# Mutating a nanobody against a Phenylobacterium thermonuclease family protein

The target is a thermonuclease family protein from Phenylobacterium sp.

Target sequence: MPSYLGKGKTFSGPVTYVGDADSLCVAVGGRAPENLVEVRVADFYGPEINAPGGRDGKATLERIVKDRHVVCTAGRRSYDRVVATCRLGGVTIGDLMRGAGVEEGGNGR

Starting nanobody, numbered sequentially like the target: QVQLQESGGGLVQAGGSLRLSCAASGNSISNSNVGWYRQAPGKEREFVAAIGSGGSTNYADSVKGRFTISRDNAKNTVYLQMNSLKPEDTAVYYCASGILLYWGQGTQVTVSS

Predicted starting complex, target first:
Amino acid sequence: MPSYLGKGKTFSGPVTYVGDADSLCVAVGGRAPENLVEVRVADFYGPEINAPGGRDGKATLERIVKDRHVVCTAGRRSYDRVVATCRLGGVTIGDLMRGAGVEEGGNGR
Amino acid sequence: QVQLQESGGGLVQAGGSLRLSCAASGNSISNSNVGWYRQAPGKEREFVAAIGSGGSTNYADSVKGRFTISRDNAKNTVYLQMNSLKPEDTAVYYCASGILLYWGQGTQVTVSS
Repeated sequence: MPSYLGKGKTFSGPVTYVGDADSLCVAVGGRAPENLVEVRVADFYGPEINAPGGRDGKATLERIVKDRHVVCTAGRRSYDRVVATCRLGGVTIGDLMRGAGVEEGGNGR
Repeated sequence: QVQLQESGGGLVQAGGSLRLSCAASGNSISNSNVGWYRQAPGKEREFVAAIGSGGSTNYADSVKGRFTISRDNAKNTVYLQMNSLKPEDTAVYYCASGILLYWGQGTQVTVSS
């Protein structure tokens, strides 16, 4: 992950991997693996992978974003991830997931 | 391939009601999740409501208690009943099935005070 990505910085690129219903990896410019940004989606509280709806949530996010170009605004870092609001076609990923029928789990609002 | 067409928008006074329709053609949407989104001038498109294939519903906090999403699988159509409309609900409304690959033209809703 590029060391220059701090709060308020924008980054963009294809989604190369979806970890679960609110985690993904964005490839930015540069060389692998340093060009990979691990993202926790800021505006969606997806179900845990092993809880009800977890695997369906992951699969839904994959169908929406995998290999697609997203634009993200970095928030805080969380361990080895950045918490970010990411948009596909001007709509946040959280809203895309809600419109696709994925229920929020855990800290769902 | 499914094609979705929004209709039912218009001009309405605050406190009034409208019913939007999302008619599908090409394939059945009975096994699909369908969502409504809206975009006000100068704002980003945002989630409004969704209905799952099993009938479960989800609403944005800003519309809960005022909007009701429903589906009629025999007509291959999803509805958004909008009651107690406010000027803040003014937007172009879009429907989308499951995966959002393409947006249609939408239907304009204008709520006057």

All structures and binding effects described here come from computer prediction, not from laboratory measurement.

## Step 1: N33L

Q: What does N33L do in CDR1 of the starting design, our first template?

A: Predicted affinity decreases sharply. The binder's N33 rests against target A100, in a helix, and hydrogen-bonds to its backbone. Leucine's side chain cannot make that bond, which may be why the variant has no reliable pose. The template stays.

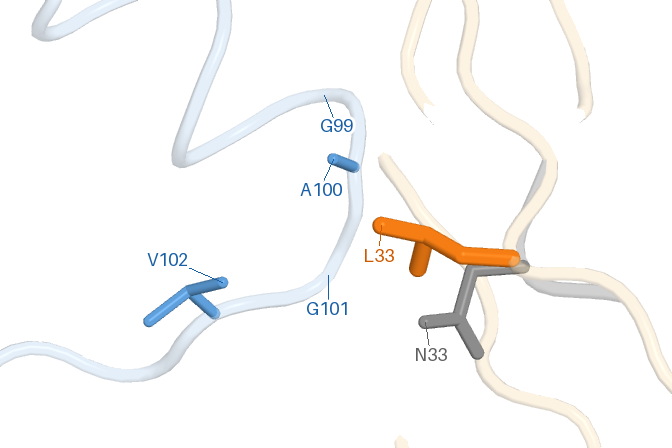
N33L overlaid on the template's pose near target G99, A100 and G101, with the old side chain gray, the new one orange and target residues blue. Here and below, any dashes link polar atoms that lie close in one sampled model; a bond that most other predictions lack is treated as absent in the text.

## Step 2: G35N and L101W

Q: How do G35N in CDR1 and L101W in CDR3 fare together?

A: The pair underperforms badly in silico. In the template, binder G35 grazes target G99, and binder L101 has no lasting contact. Both mutations add bulk, so crowding is possible, but with no dependable pose neither can be singled out. Both are dropped.

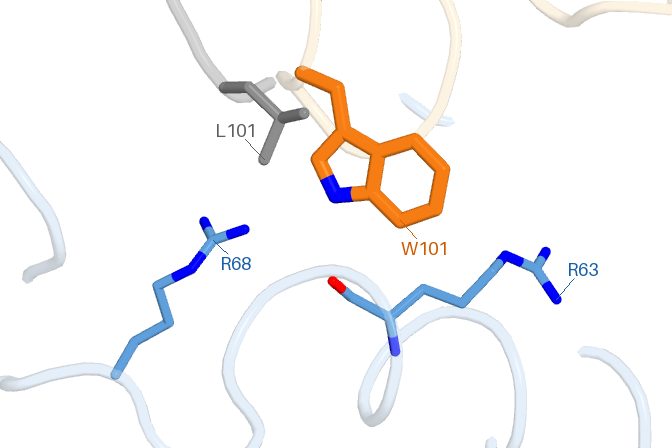
L101W overlaid on the template's pose near target R63 and R68.

## Step 3: N33R and L100W

Q: What follows from N33R in CDR1 with L100W in CDR3?

A: The predicted effect is positive. Binder R33 keeps asparagine's contacts with target A100 and adds a hydrogen bond to the backbone of target G99, plausibly through its longer reach and branched, donor-rich tip.

Binder L100 had no consistent contact, whereas W100 lies against target I64, L96, G99 and A100 and hydrogen-bonds to the L96 backbone. Tryptophan suits such a patch, with a broad nonpolar face and a ring NH. Binder N58 also gains a bond to the backbone of target R98. The credit cannot be divided, and both mutations enter the template.

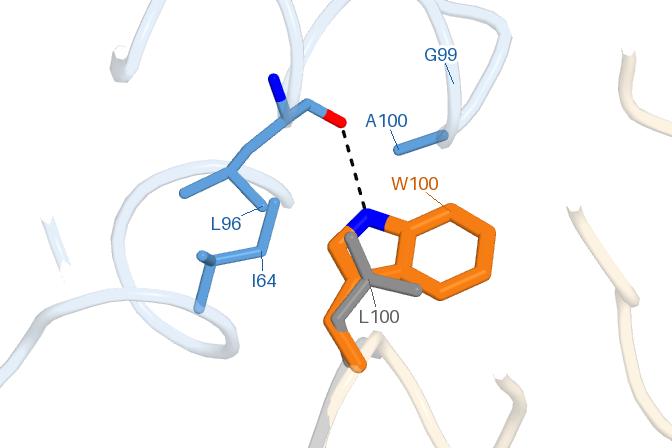
L100W beside target I64, L96, G99 and A100.

## Step 4: R33K and L101Y

Q: What happens when R33K is combined with L101Y?

A: This variant is expected to be a much weaker binder. Lysine keeps the charge of binder R33 but lacks the branched tip that probably bridges the backbone of target G99 and A100. Tyrosine replaces binder L101, which now brushes target R68. No trustworthy pose emerges to separate the effects, and the template is unchanged.

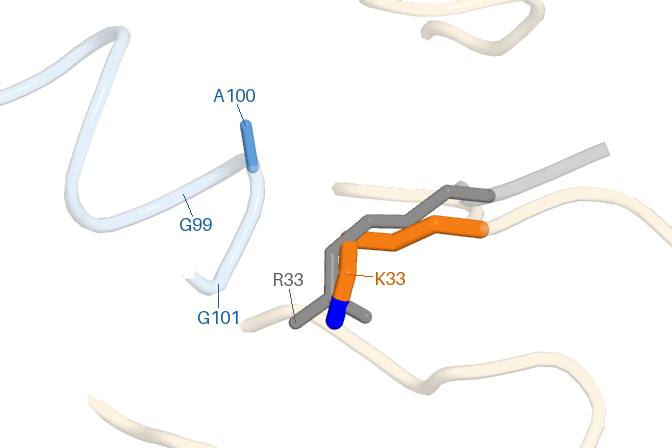
R33K beside target G99, A100 and G101.

## Step 5: I99W

Q: How does I99W in CDR3 affect the design?

A: Predicted affinity increases. Binder I99 sits against target R63 and I64. Tryptophan keeps those contacts and also reaches target A100, linking two helical stretches. Its large, flat ring probably covers more nonpolar surface, and is well suited to lying along an arginine. W99 joins R33 and W100 in the template.

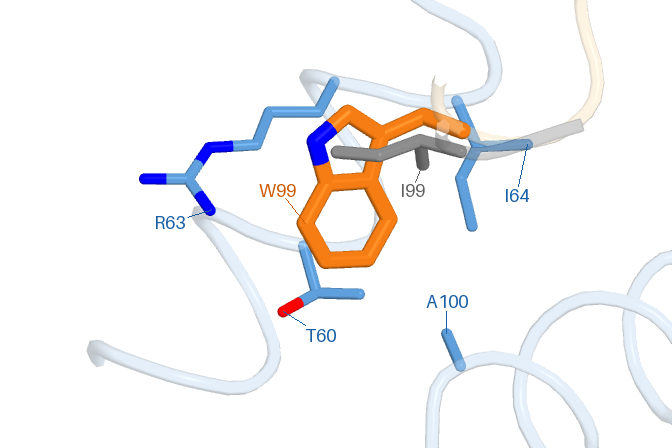
I99W beside target T60, R63, I64 and A100.

## Step 6: W99G

Q: What does glycine do at binder position 99?

A: W99G is expected to hurt greatly. The ring's packing against target R63, I64 and A100 shrinks to a faint touch on I64. Glycine has no side chain to cover this surface and may also loosen CDR3. The template keeps W99.

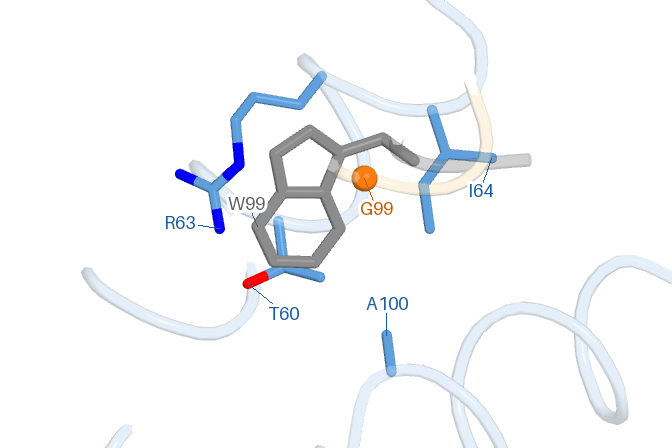
W99G beside target T60, R63, I64 and A100.

## Step 7: N58G

Q: What is the effect of N58G in CDR2?

A: Predicted affinity is about the same. Binder N58 hydrogen-bonds to the backbone of target R98, while glycine makes no stable contact, and binder A50 also loses its packing on target G99. The contacts do not explain the even result, though it suggests that the N58 bond is dispensable. The template retains N58.

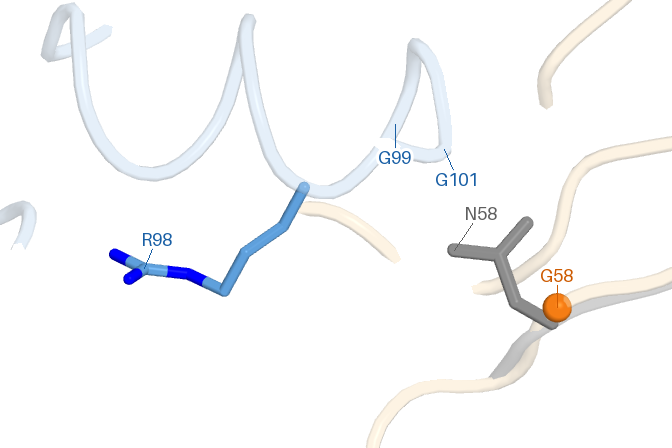
N58G beside target R98, G99 and G101.

## Step 8: R33S

Q: How does serine compare with arginine at binder position 33?

A: The predicted effect of R33S is strongly negative. The bonds to the backbone of target G99 and A100 disappear, leaving only a glancing contact with A100. Serine can donate a hydrogen bond but is probably too short to deliver it here. R33 stays.

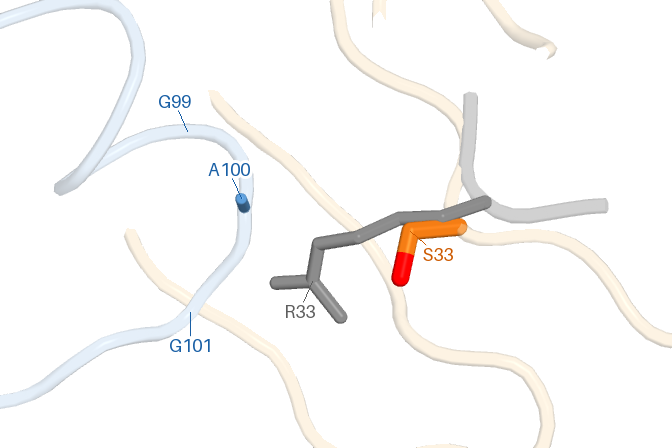
R33S beside target G99, A100 and G101.

## Step 9: A50V

Q: What comes of A50V in CDR2?

A: It underperforms by a wide margin in silico, with no reliable pose. Binder A50 fits against target G99, whose lack of a side chain lets the helix approach closely. Valine's extra methyl groups may leave too little room for that approach. A50 is retained.

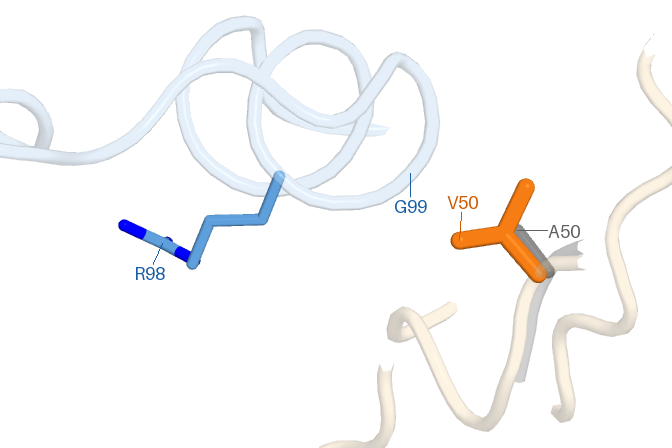
A50V beside target R98 and G99.

## Step 10: R33W and L101D

Q: How does the design respond to R33W with L101D?

A: Predicted affinity decreases steeply. Tryptophan puts a rigid ring where binder R33 bonds to the backbone of target G99 and A100. Aspartate at binder position 101 could in principle pair with nearby target R68, but there is no credible pose to show this or to assign the loss. Neither mutation is kept.

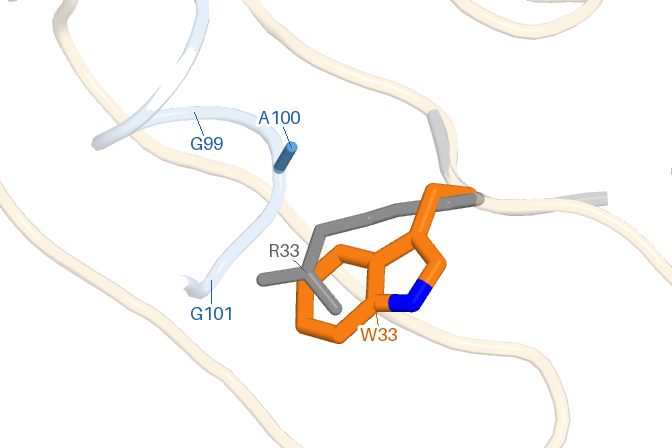
R33W overlaid on the template's pose near target G99, A100 and G101.

## Step 11: R33N and W99P

Q: What do R33N and W99P do together?

A: They are expected to hurt severely, and the binder cannot be placed with confidence. Asparagine at binder position 33 earlier bonded to target A100 but not G99. Proline removes the ring covering target R63, I64 and A100 and constrains the CDR3 backbone. Either could contribute, and the template stands.

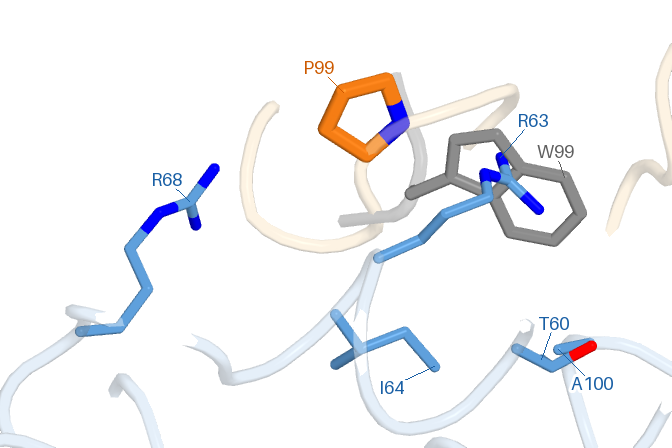
W99P beside target R63, I64 and A100.

## Step 12: R33G and L101F

Q: What is the result of R33G with L101F?

A: A far weaker binder is expected. Glycine removes the side chain that bonds to target G99 and A100, while phenylalanine enlarges a binder residue that only skims target R68. The result with serine makes R33G a plausible cause, but there is no reliable pose and L101F may contribute. Both are discarded.

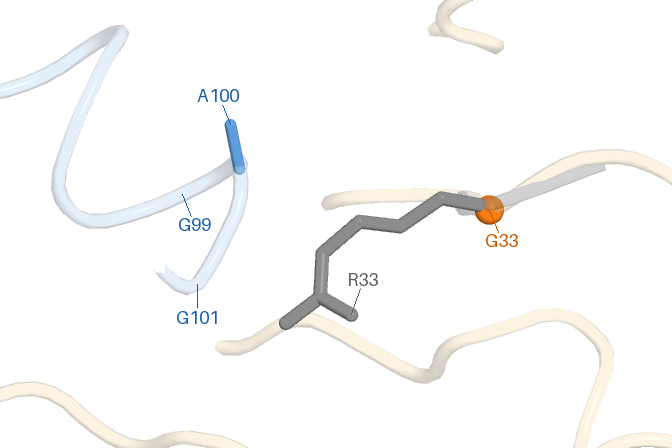
R33G overlaid on the template's pose near target G99, A100 and G101.

## Step 13: R33L

Q: How does leucine fare at binder position 33 in the present template?

A: R33L underperforms in silico. Leucine still rests on target A100 but loses the backbone bonds to G99 and A100, so packing alone seems unable to replace them. Unlike in step 1, the binder keeps a defined pose, perhaps because its W99 and W100 now support it. R33 remains.

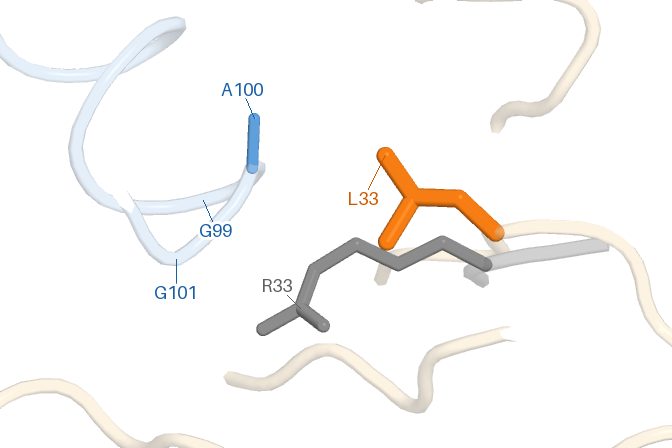
R33L beside target G99, A100 and G101.

## Step 14: A50L and W99Y

Q: What happens with A50L and W99Y?

A: The predicted effect is heavily negative, and no dependable pose is found. Leucine adds bulk at binder position 50, facing target G99, where valine already fared poorly. Tyrosine offers a smaller ring to target R63, I64 and A100. Crowding by leucine could be enough, so this step says little about tyrosine alone. The template is unchanged.

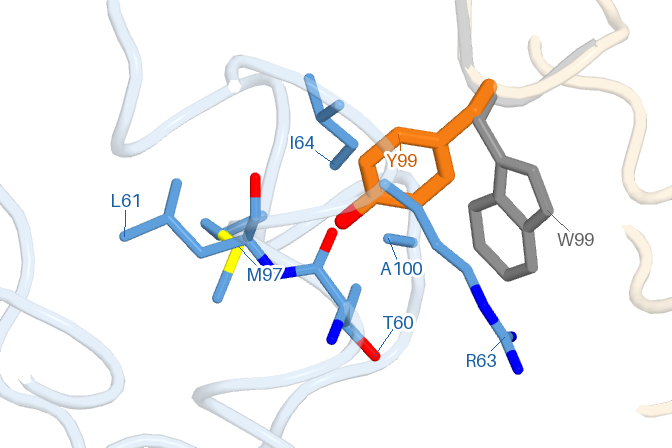
W99Y overlaid on the template's pose near target R63, I64 and A100.

## Step 15: W99E

Q: What does glutamate do at binder position 99?

A: With W99E, predicted affinity decreases. Glutamate lies against target R63 and forms a salt bridge with it, but gives up tryptophan's contacts with target I64 and A100. The charge pair apparently does not repay the lost nonpolar coverage. W99 stays.

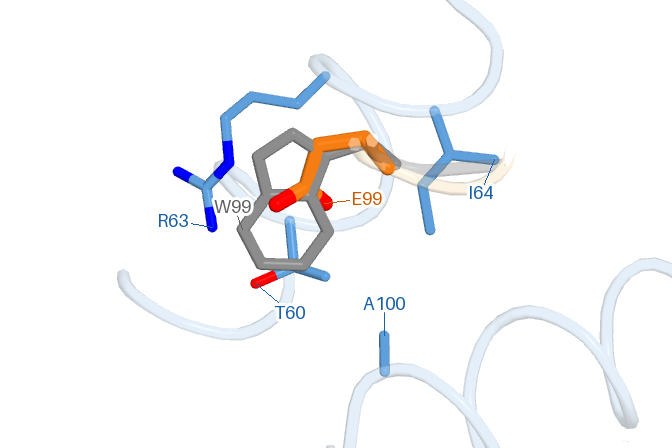
W99E beside target R63, I64 and A100.

## Step 16: R33T and N58Q

Q: How do R33T and N58Q fare as a pair?

A: They underperform markedly in silico, leaving no trustworthy pose. Threonine, like serine, is probably too short to reproduce the bonds from binder R33 to target G99 and A100. Glutamine lengthens the binder side chain that bonds to target R98. Since N58G made little difference, R33T is the likelier cause, although added length at position 58 could also matter. Neither is adopted.

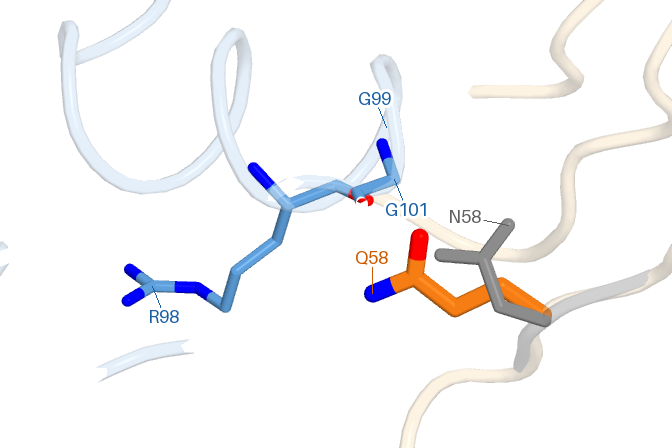
N58Q overlaid on the template's pose near target R98, G99 and G101.

## Step 17: R33K

Q: What does R33K do on its own?

A: The variant is expected to be a weaker binder. Lysine rests on target A100 but does not bond to the backbone there or at G99. Binder Y37 gains contact with target L96, while binder A50 loses its contact with target G99. Arginine's hydrogen-bonding geometry therefore seems to matter beyond its charge. The drop is smaller than in step 4, suggesting that L101Y added to that loss. The template keeps R33.

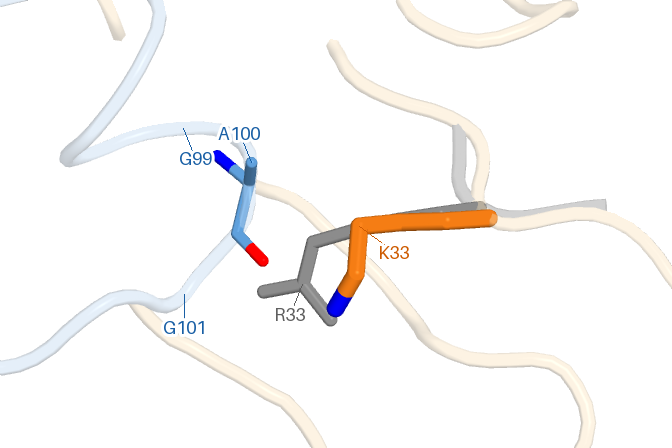
R33K beside target G99, A100 and G101.

## The final design: N33R, I99W and L100W

The best design is the template from step 5. It is predicted to be a much stronger binder than the starting nanobody, with moderate confidence in the modelled interface.

Final sequence: QVQLQESGGGLVQAGGSLRLSCAASGNSISNSRVGWYRQAPGKEREFVAAIGSGGSTNYADSVKGRFTISRDNAKNTVYLQMNSLKPEDTAVYYCASGWWLYWGQGTQVTVSS

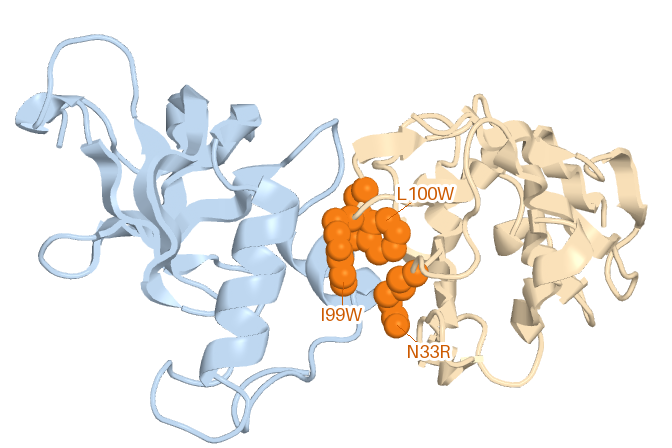
The final complex, with the target pale blue, the binder pale orange and the side chains of N33R, I99W and L100W as orange spheres.

## What this target wants from a binder

The predictions favor a binder that fits closely around the target's helical stretch from D95 to A100, bonds to its backbone and covers the neighboring R63 and I64.

At binder position 33 they favor arginine, which reaches the backbone of target G99 and A100. At binder position 99 they favor tryptophan, spanning target R63, I64 and A100. Binder W100 adds nonpolar coverage and a bond to the target L96 backbone, although its benefit was never tested alone. Binder position 50 appears to need a small side chain such as alanine, while N58 seems optional.

The binder's framework supplies the rest of the modelled interface and was never mutated. Its Y37, R45 and W103 lie against target V91, and its E44 forms a salt bridge with target R87. Binder Y37 and F47 hydrogen-bond with target D95, and F47 also rests on target R98 and G99.

The predictions argue against short, nonpolar or lysine replacements for binder R33, against trading binder W99 for glycine or a salt bridge, and against extra bulk facing target G99. Mutations at binder positions 35 and 101 appear only in pairs with much lower predicted affinity, so they call for caution, though their individual effects remain uncertain.